Side-chain replacements in a nanobody designed against KaiB

The target was the bacterial circadian clock protein KaiB: MRVTMASPRAAGAEIWELRLYVADRSPNCLLALANLEDACEKYLAGRYQLEVVDLQKDPRRAADDQILAVPTLVRRLPEPVRKVVGDLSDTDRLLAGLQLRRIDGAT

The starting nanobody, numbered sequentially rather than by an antibody scheme, was: QVQLVESGGGLVQAGGSLRLSCAASGFTGSIYLAHWYRQAPGKEREWVAAIIVEDGITHYADSVKGRFTISRDNAKNTVYLQMNSLKPEDTAVYYCNVLGPYSPSISRFYWGQGTQVTVSS

The predicted pose of the binder on its target:
């Protein structure tokens, strides 16, 4: 899967740097990507860059973020680095893991 | 219980050969990816080689390319590292690192305990 998400904004905006590590093309990896894209567009529209890293195509990349499991989402920026493991189907867990505030005002 | 057991390390003269084995057991399905890493005393752990189990595609660090061969025996669920033309700088503890199933939605990396390779000049 070769998906690069780029939502550049005006200078000075904080851009979140996200990586999704996957190791197959199974439904759970496709589900993780779909869930992530939906959350990013809802909560981070225009403020994120997403790289999808397939460890079966580039196995050395697992060491870049000390990946212990797949699928794993890594927020590299803003610091500190945060990781969320799994298919990302639980939106509340995903948002909590990334320390995102809900757009609907819940905090 | 998932276990990875490395073997085949030892002391060898420069120019010699060794074959490392990593026997994997306890997985609920096929492993997907295997690596060899190594760590020399006082140095950071270094990636050496990888094999993608489904396709058999292999990758090597530049420092070992042409001298080392990673392979897998699917029937025995075992990964090998054939090391030829060994040099003193290959001296390290060698670790097997395997990506395999953990739950229906998660796969996980597992590490072996390591096997010592010492190459004397």
């Amino acid at each position: 899967m070769r998906v690069t998400m780029a939502s550049p904004r005006a200078a000075g905006a904080e851009i979140w740097e996200l990586r999704l590590y996957v190791a197959d093309r199974s439904p759970n990896c496709l589900l993780a990507l779909a869930n992530l894209e939906d959350a990013c567009e809802k909560y981070l529209a225009g403020r994120y860059q997403l790289e999808v890293v397939d460890l079966q195509k580039d196995p050395r990349r697992a060491a870049d973020d000390q990946i212990l499991a797949v699928p794993t989402l890594v927020r590299r920026l803003p610091e500190p680095v945060r990781k969320v493991v799994g298919d990302l189907s639980d939106t509340d867990r995903l948002l909590a893991g990334l320390q995102l505030r809900r757009i609907d005002g819940a905090t | 219980q998932v276990q990875l057991v490395e073997s085949g390390g030892g002391l060898v003269q420069a120019g010699g050969s060794l074959r490392l084995s990593c026997a994997a057991s306890g997985f609920t399905g096929s492993i997907y990816l295997a690596h060899w890493y190594r760590q020399a005393p006082g140095k950071e752990r270094e990636w050496v080689a990888a094999i993608i189990v489904e396709d058999g595609i292999t990758h090597y660090a530049d420092s070992v390319k042409g001298r080392f061969t990673i392979s897998r025996d699917n029937a025995k669920n075992t990964v090998y590292l054939q090391m030829n033309s060994l040099k003193p700088e290959d001296t390290a503890v060698y670790y097997c690192n395997v990506l395999g199933p953990y739950s229906p939605s998660i796969s996980r990396f597992y590490w072996g305990q390591g096997t010592q390779v010492t190459v004397s000049s």

All structures described here, and all gains, losses and neutral effects, were computed rather than measured.

The first step changed two residues in the nanobody's CDR3 loop, Ser107 to Phe and Phe109 to Trp, and was predicted to weaken binding greatly. Ser107 had formed a backbone-to-backbone hydrogen bond with KaiB Val70. Phe109 had bonded likewise to KaiB Leu68 while resting against Leu55, Ala62, Ile67 and Leu68. The variant could not be placed reliably, so crowding by the larger rings was only a possible explanation.

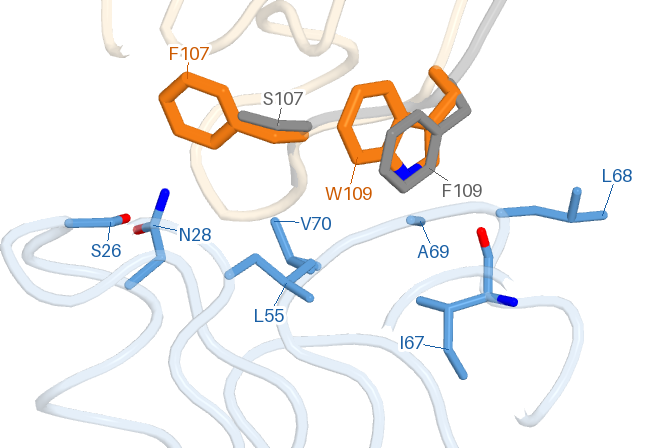
Ser107 to Phe and Phe109 to Trp near KaiB Leu68 and Val70, with old side chains gray, new ones orange and target residues blue. In every panel, a dashed line is a polar contact in that particular model; some don't hold up in repeat predictions, and the text doesn't count them.

Ile106 to Leu with Phe109 to Leu, also made in the starting design, was predicted to be strongly deleterious. Ile106 had lain against KaiB Val85 and Gly86. Leucine might have underfilled the hydrophobic site occupied by Phe109, but no dependable model emerged, and the two effects could not be separated.

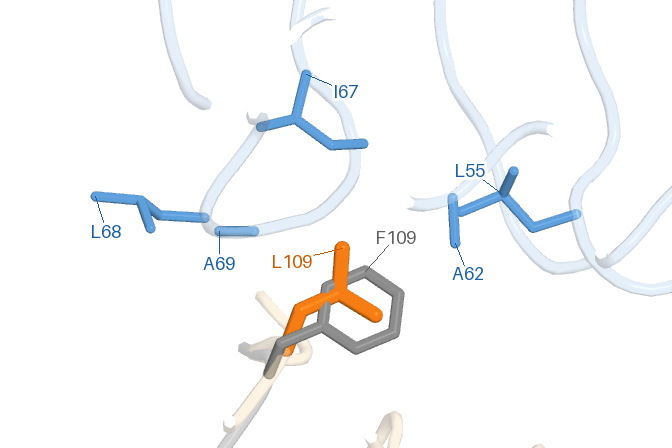
Phe109 to Leu among KaiB Leu55, Ala62, Ile67 and Leu68.

The single replacement Ser107 to Ala was predicted to improve binding, and the variant became the current lead. The main-chain bond to KaiB Val70 persisted, and Ile52 in CDR2 gained contact with KaiB Pro59. The serine hydroxyl thus appeared dispensable, as might be expected for a residue that engaged the target through its backbone.

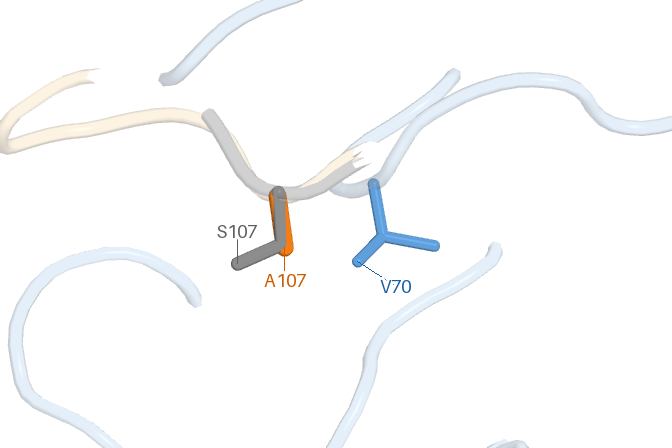
Ser107 to Ala beside KaiB Val70.

The next step combined Ile57 to Glu in CDR2 with Gly100 to Ile and Ile106 to Thr in CDR3, and was predicted to destabilize the complex markedly. Binder positions 57 and 100 had no persistent contact with the target before or after. Thr106 still met KaiB Val85 but no longer Gly86, and binder Ile52 lost KaiB Pro59. A smaller, more polar residue at 106 may have suited this surface poorly, although the other replacements could have altered loop shape.

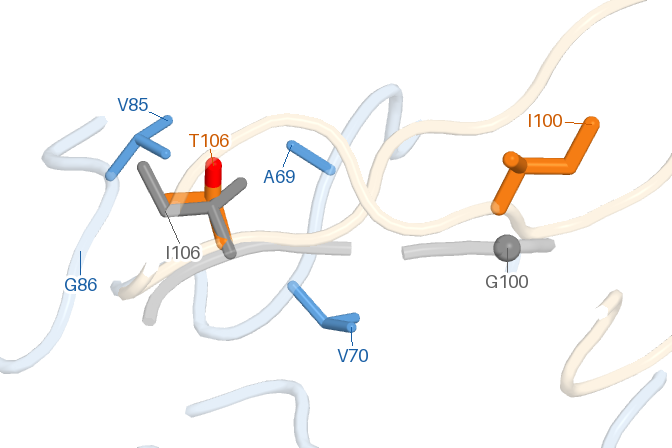
Ile106 to Thr and Gly100 to Ile, with KaiB Val70, Val85 and Gly86.

Three CDR3 replacements, Leu99 to Phe, Ser105 to Ala and Ile106 to Tyr, were together predicted to impair binding severely. In the current lead, Leu99 rested on KaiB Val70 and Ile106 on Val85 and Gly86, whereas Ser105 only grazed the target. The added aromatic rings may have been too bulky, but the variant's placement was too uncertain to show this.

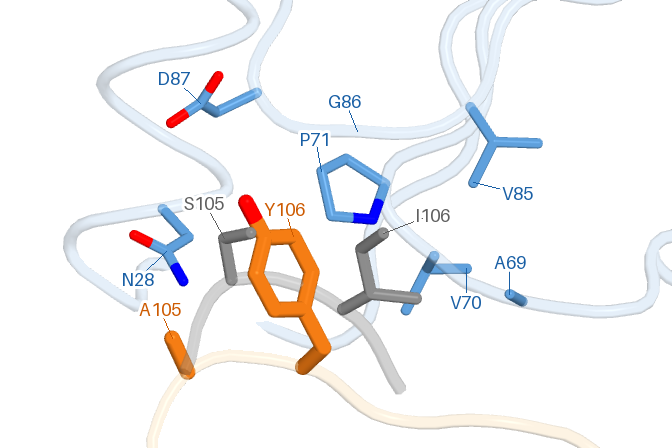
Ile106 to Tyr and Ser105 to Ala near KaiB Asn28, Val85 and Asp87.

Pairing Ala50 to Val in CDR2 with Phe109 to Val was predicted to weaken binding sharply. Ala50 had presented its methyl group to KaiB Pro59. Valine added bulk there while removing much of the nonpolar surface at binder position 109. Either could have mattered, and no trustworthy structure was available to distinguish them.

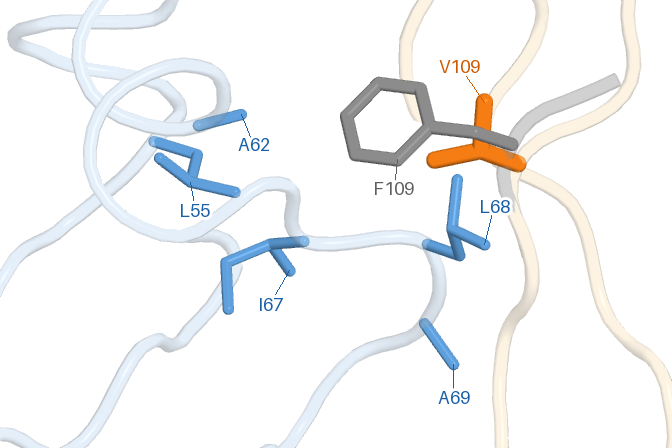
Phe109 to Val, with KaiB Leu55, Ala62, Ile67 and Leu68.

In CDR2, Ile52 to Thr and Ile57 to Ser were jointly predicted to be beneficial, and both joined Ala107 in the current lead. Thr52 preserved the contacts with KaiB Gln56 and Pro59, and Ser57 brushed Gln56 where isoleucine had made no lasting contact. The backbone of Tyr32 in CDR1 also gained a hydrogen bond to that glutamine. Smaller polar side chains may have let the loops settle around it, although neither replacement was tested alone.

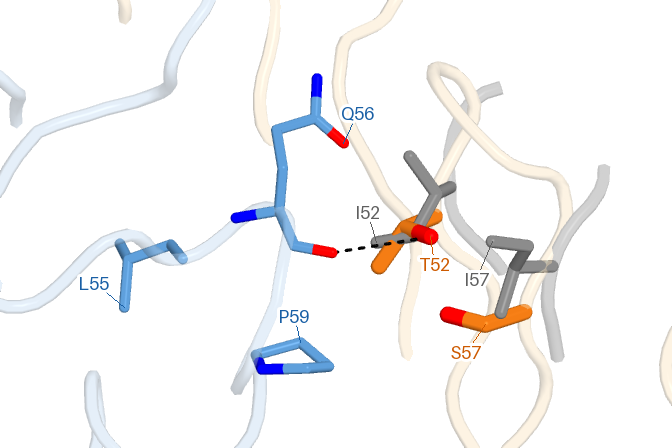
Ile52 to Thr and Ile57 to Ser near KaiB Leu55, Gln56 and Pro59.

Glu54 to Ile in CDR2, together with Ser105 to Asn and Phe109 to Trp, was predicted to be highly deleterious. Ile54 removed a negative charge near KaiB Asp54, kept contact with Gln56 and reached Asp24, while Asn105 exchanged packing against KaiB Asn28 for a backbone hydrogen bond. Trp109 bonded to the main chain of KaiB Ile67 but gave up packing against Leu55 and Ile67. Binder His35 and Thr52 also lost interactions with KaiB Pro59. The new hydrogen bonds apparently did not compensate for the poorer hydrophobic fit.

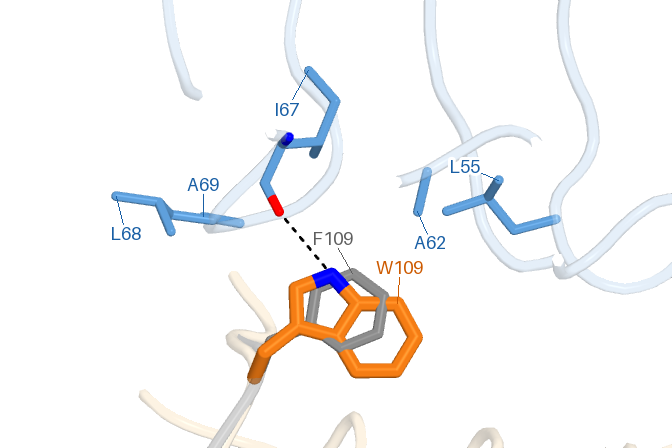
Phe109 to Trp among KaiB Leu55, Ala62, Ile67 and Leu68.

On its own, Glu54 to Gln was predicted to be neutral and was not retained. The amide maintained contact with KaiB Gln56 and eliminated the like-charge pairing with KaiB Asp54, which suggested that this repulsion had cost little.

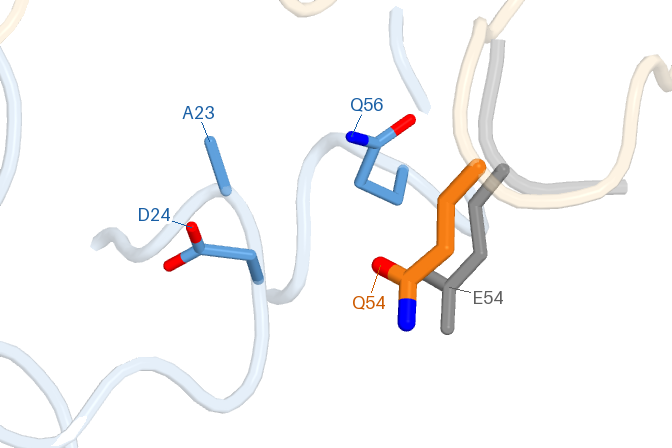
Glu54 to Gln, with KaiB Ala23, Asp24 and Gln56.

Changing His59 to Asn in CDR2 was predicted to impair binding. The histidine had lain against KaiB Pro59, whereas asparagine found no stable partner, and binder Ser105 also lost its packing against KaiB Asn28. The flat imidazole probably covered the proline ring better than a small amide could.

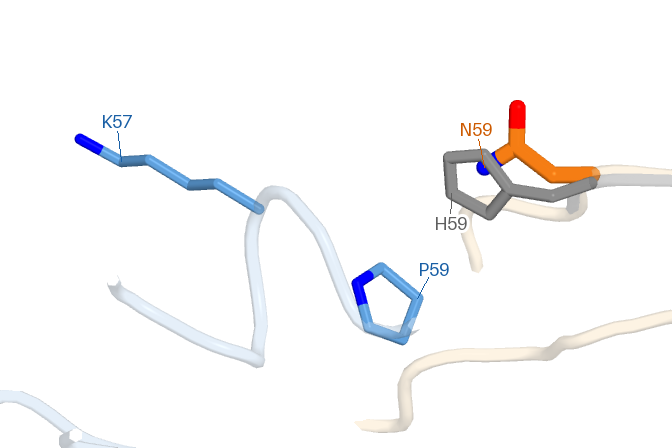
Binder His59 to Asn beside KaiB Lys57 and Pro59.

A step comprising Leu33 to Tyr in CDR1, Ala107 to Glu and Phe109 to Leu was predicted to destabilize the complex greatly. Leu33 had contacted KaiB Leu55 and Pro59, and Phe109 had shared Leu55, so the same hydrophobic patch may have been disturbed from both loops. Without a credible bound arrangement, the loss could not be assigned to any one replacement.

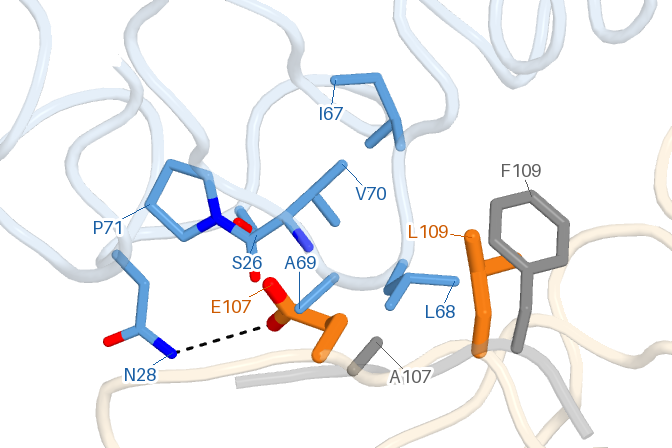
Phe109 to Leu and Ala107 to Glu near KaiB Asn28, Leu68 and Val70.

The adjacent replacements Ser105 to His, Ile106 to Leu and Ala107 to Glu were predicted to strengthen binding, and all three entered the current lead. Where serine had simply leaned on KaiB Asn28, His105 hydrogen-bonded to it through the backbone and engaged KaiB Asp87 through both backbone and side chain. Leu106 stayed against KaiB Val85, and Glu107 kept the main-chain bond to Val70 while adding a side-chain bond to Asn28. Binder Val53, Tyr102 and Ser103 gained interactions with KaiB Gln56, Pro27 and Asn28, respectively. Against this, binder His35 and Pro104 lost hydrogen bonds, and Phe109 drew away from KaiB Ala62.

The richer polar network plausibly accounted for the gain, which belonged to the group as a whole. Leu106 and Glu107 had each appeared earlier in an unfavorable combination containing Phe109 to Leu. Their acceptance here cast suspicion on that replacement, although the surrounding sequences differed.

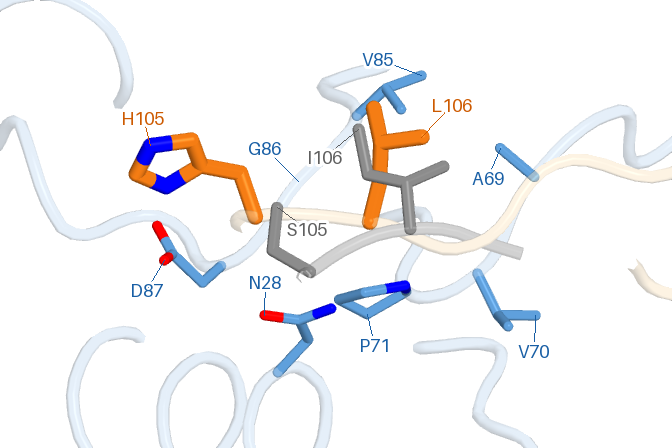
Ile106 to Leu and Ser105 to His, with KaiB Asn28, Val85 and Asp87.

Thr52 to Phe with Leu106 to Thr was predicted to weaken binding substantially. Phe52 traded KaiB Pro59 for Leu55, which binder Leu33 ceased to contact, and the backbones of binder Tyr32 and Val53 lost their bonds to KaiB Gln56. Thr106 bonded to the main chain of KaiB Val70 but left Val85. Both crowding at 52 and reduced nonpolar contact at 106 were plausible causes.

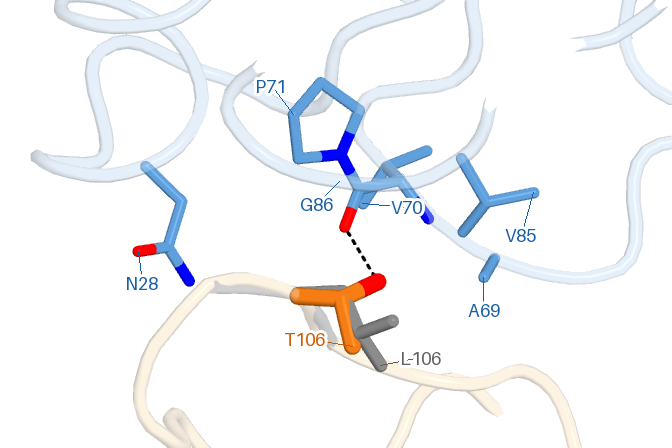
Leu106 to Thr near KaiB Val70, Val85 and Gly86.

For His105 to Met with Leu106 to Arg, the predicted effect was strongly deleterious. Methionine retained the backbone bond to KaiB Asn28 and lay against that residue, but the bonds to Asp87 disappeared. Arginine merely skimmed KaiB Val70, Val85 and Gly86, a surface that seemed ill suited to a charge. Binder Val53 and Tyr102 also lost their contacts, and new ones from Leu33 and Tyr37 evidently did not make up the difference.

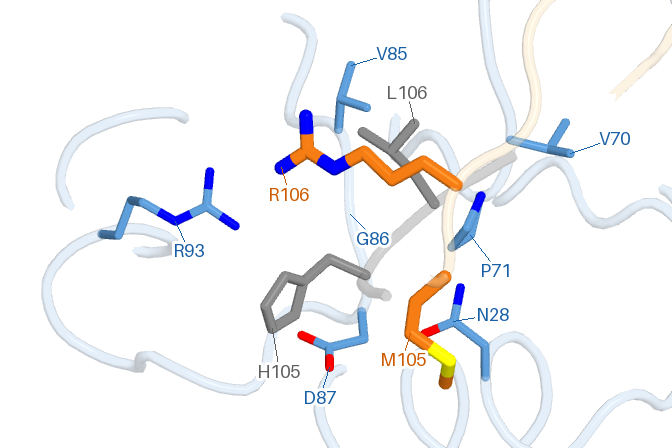
His105 to Met and Leu106 to Arg, with KaiB Asn28, Val85 and Asp87.

Phe109 to Tyr, made alone, was predicted to destabilize the complex. Tyrosine preserved the backbone bond to KaiB Leu68 and the contacts with Ile67 and Leu68, but met Ala62 in place of Leu55. In CDR2, Thr52 lost KaiB Pro59 and Val53 lost Gln56. The added hydroxyl presumably shifted the ring within a site better matched to a wholly nonpolar group.

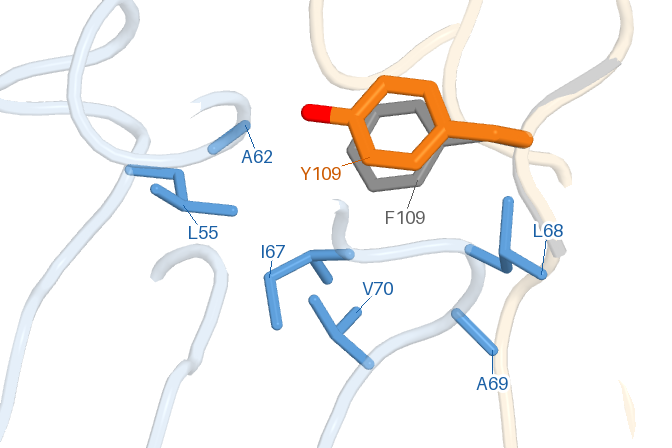
Phe109 to Tyr among KaiB Leu55, Ala62, Ile67 and Leu68.

In CDR1, Tyr32 to Phe was predicted to leave binding essentially unchanged, and tyrosine was kept. Both residues bonded to KaiB Gln56 through the main chain, which probably explained why the hydroxyl mattered little.

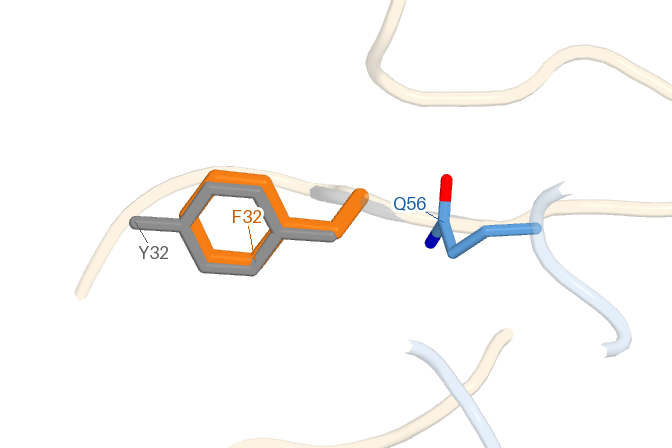
Tyr32 to Phe beside KaiB Gln56.

The best design overall carried Ile52 to Thr, Ile57 to Ser, Ser105 to His, Ile106 to Leu and Ser107 to Glu. Its interface was modelled with confidence, and it was predicted to bind far better than the starting nanobody.

Its sequence was: QVQLVESGGGLVQAGGSLRLSCAASGFTGSIYLAHWYRQAPGKEREWVAAITVEDGSTHYADSVKGRFTISRDNAKNTVYLQMNSLKPEDTAVYYCNVLGPYSPHLERFYWGQGTQVTVSS

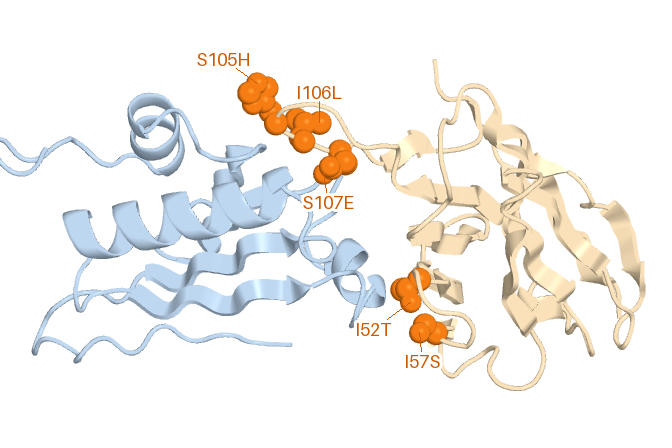
The whole final complex, with KaiB pale blue, the nanobody pale orange and side chains that differ from the start as orange spheres.

Taken together, the predictions favored a CDR3 whose backbone at positions 105, 107 and 109 paired with KaiB Asp87, Val70 and Leu68. Phenylalanine was preferred at 109, against the target's Leu55, Ile67 and Leu68. Every variant that replaced it fared worse, although only tyrosine was tested alone. The favored designs had leucine or isoleucine at 106 to cover KaiB Val85, and the best flanked it with the hydrogen-bonding side chains of His105 and Glu107, facing KaiB Asp87 and Asn28.

Around KaiB Gln56 and Pro59, the predictions favored the small polar pair Thr52 and Ser57 and retention of the binder's His59 ring, while binder positions 32 and 54 tolerated conservative replacements. They argued against threonine or arginine at 106 and against added bulk at 33, 50, 52 and 99, although that evidence came entirely from combined replacements. New hydrogen bonds appeared useful only when the main hydrophobic contacts survived.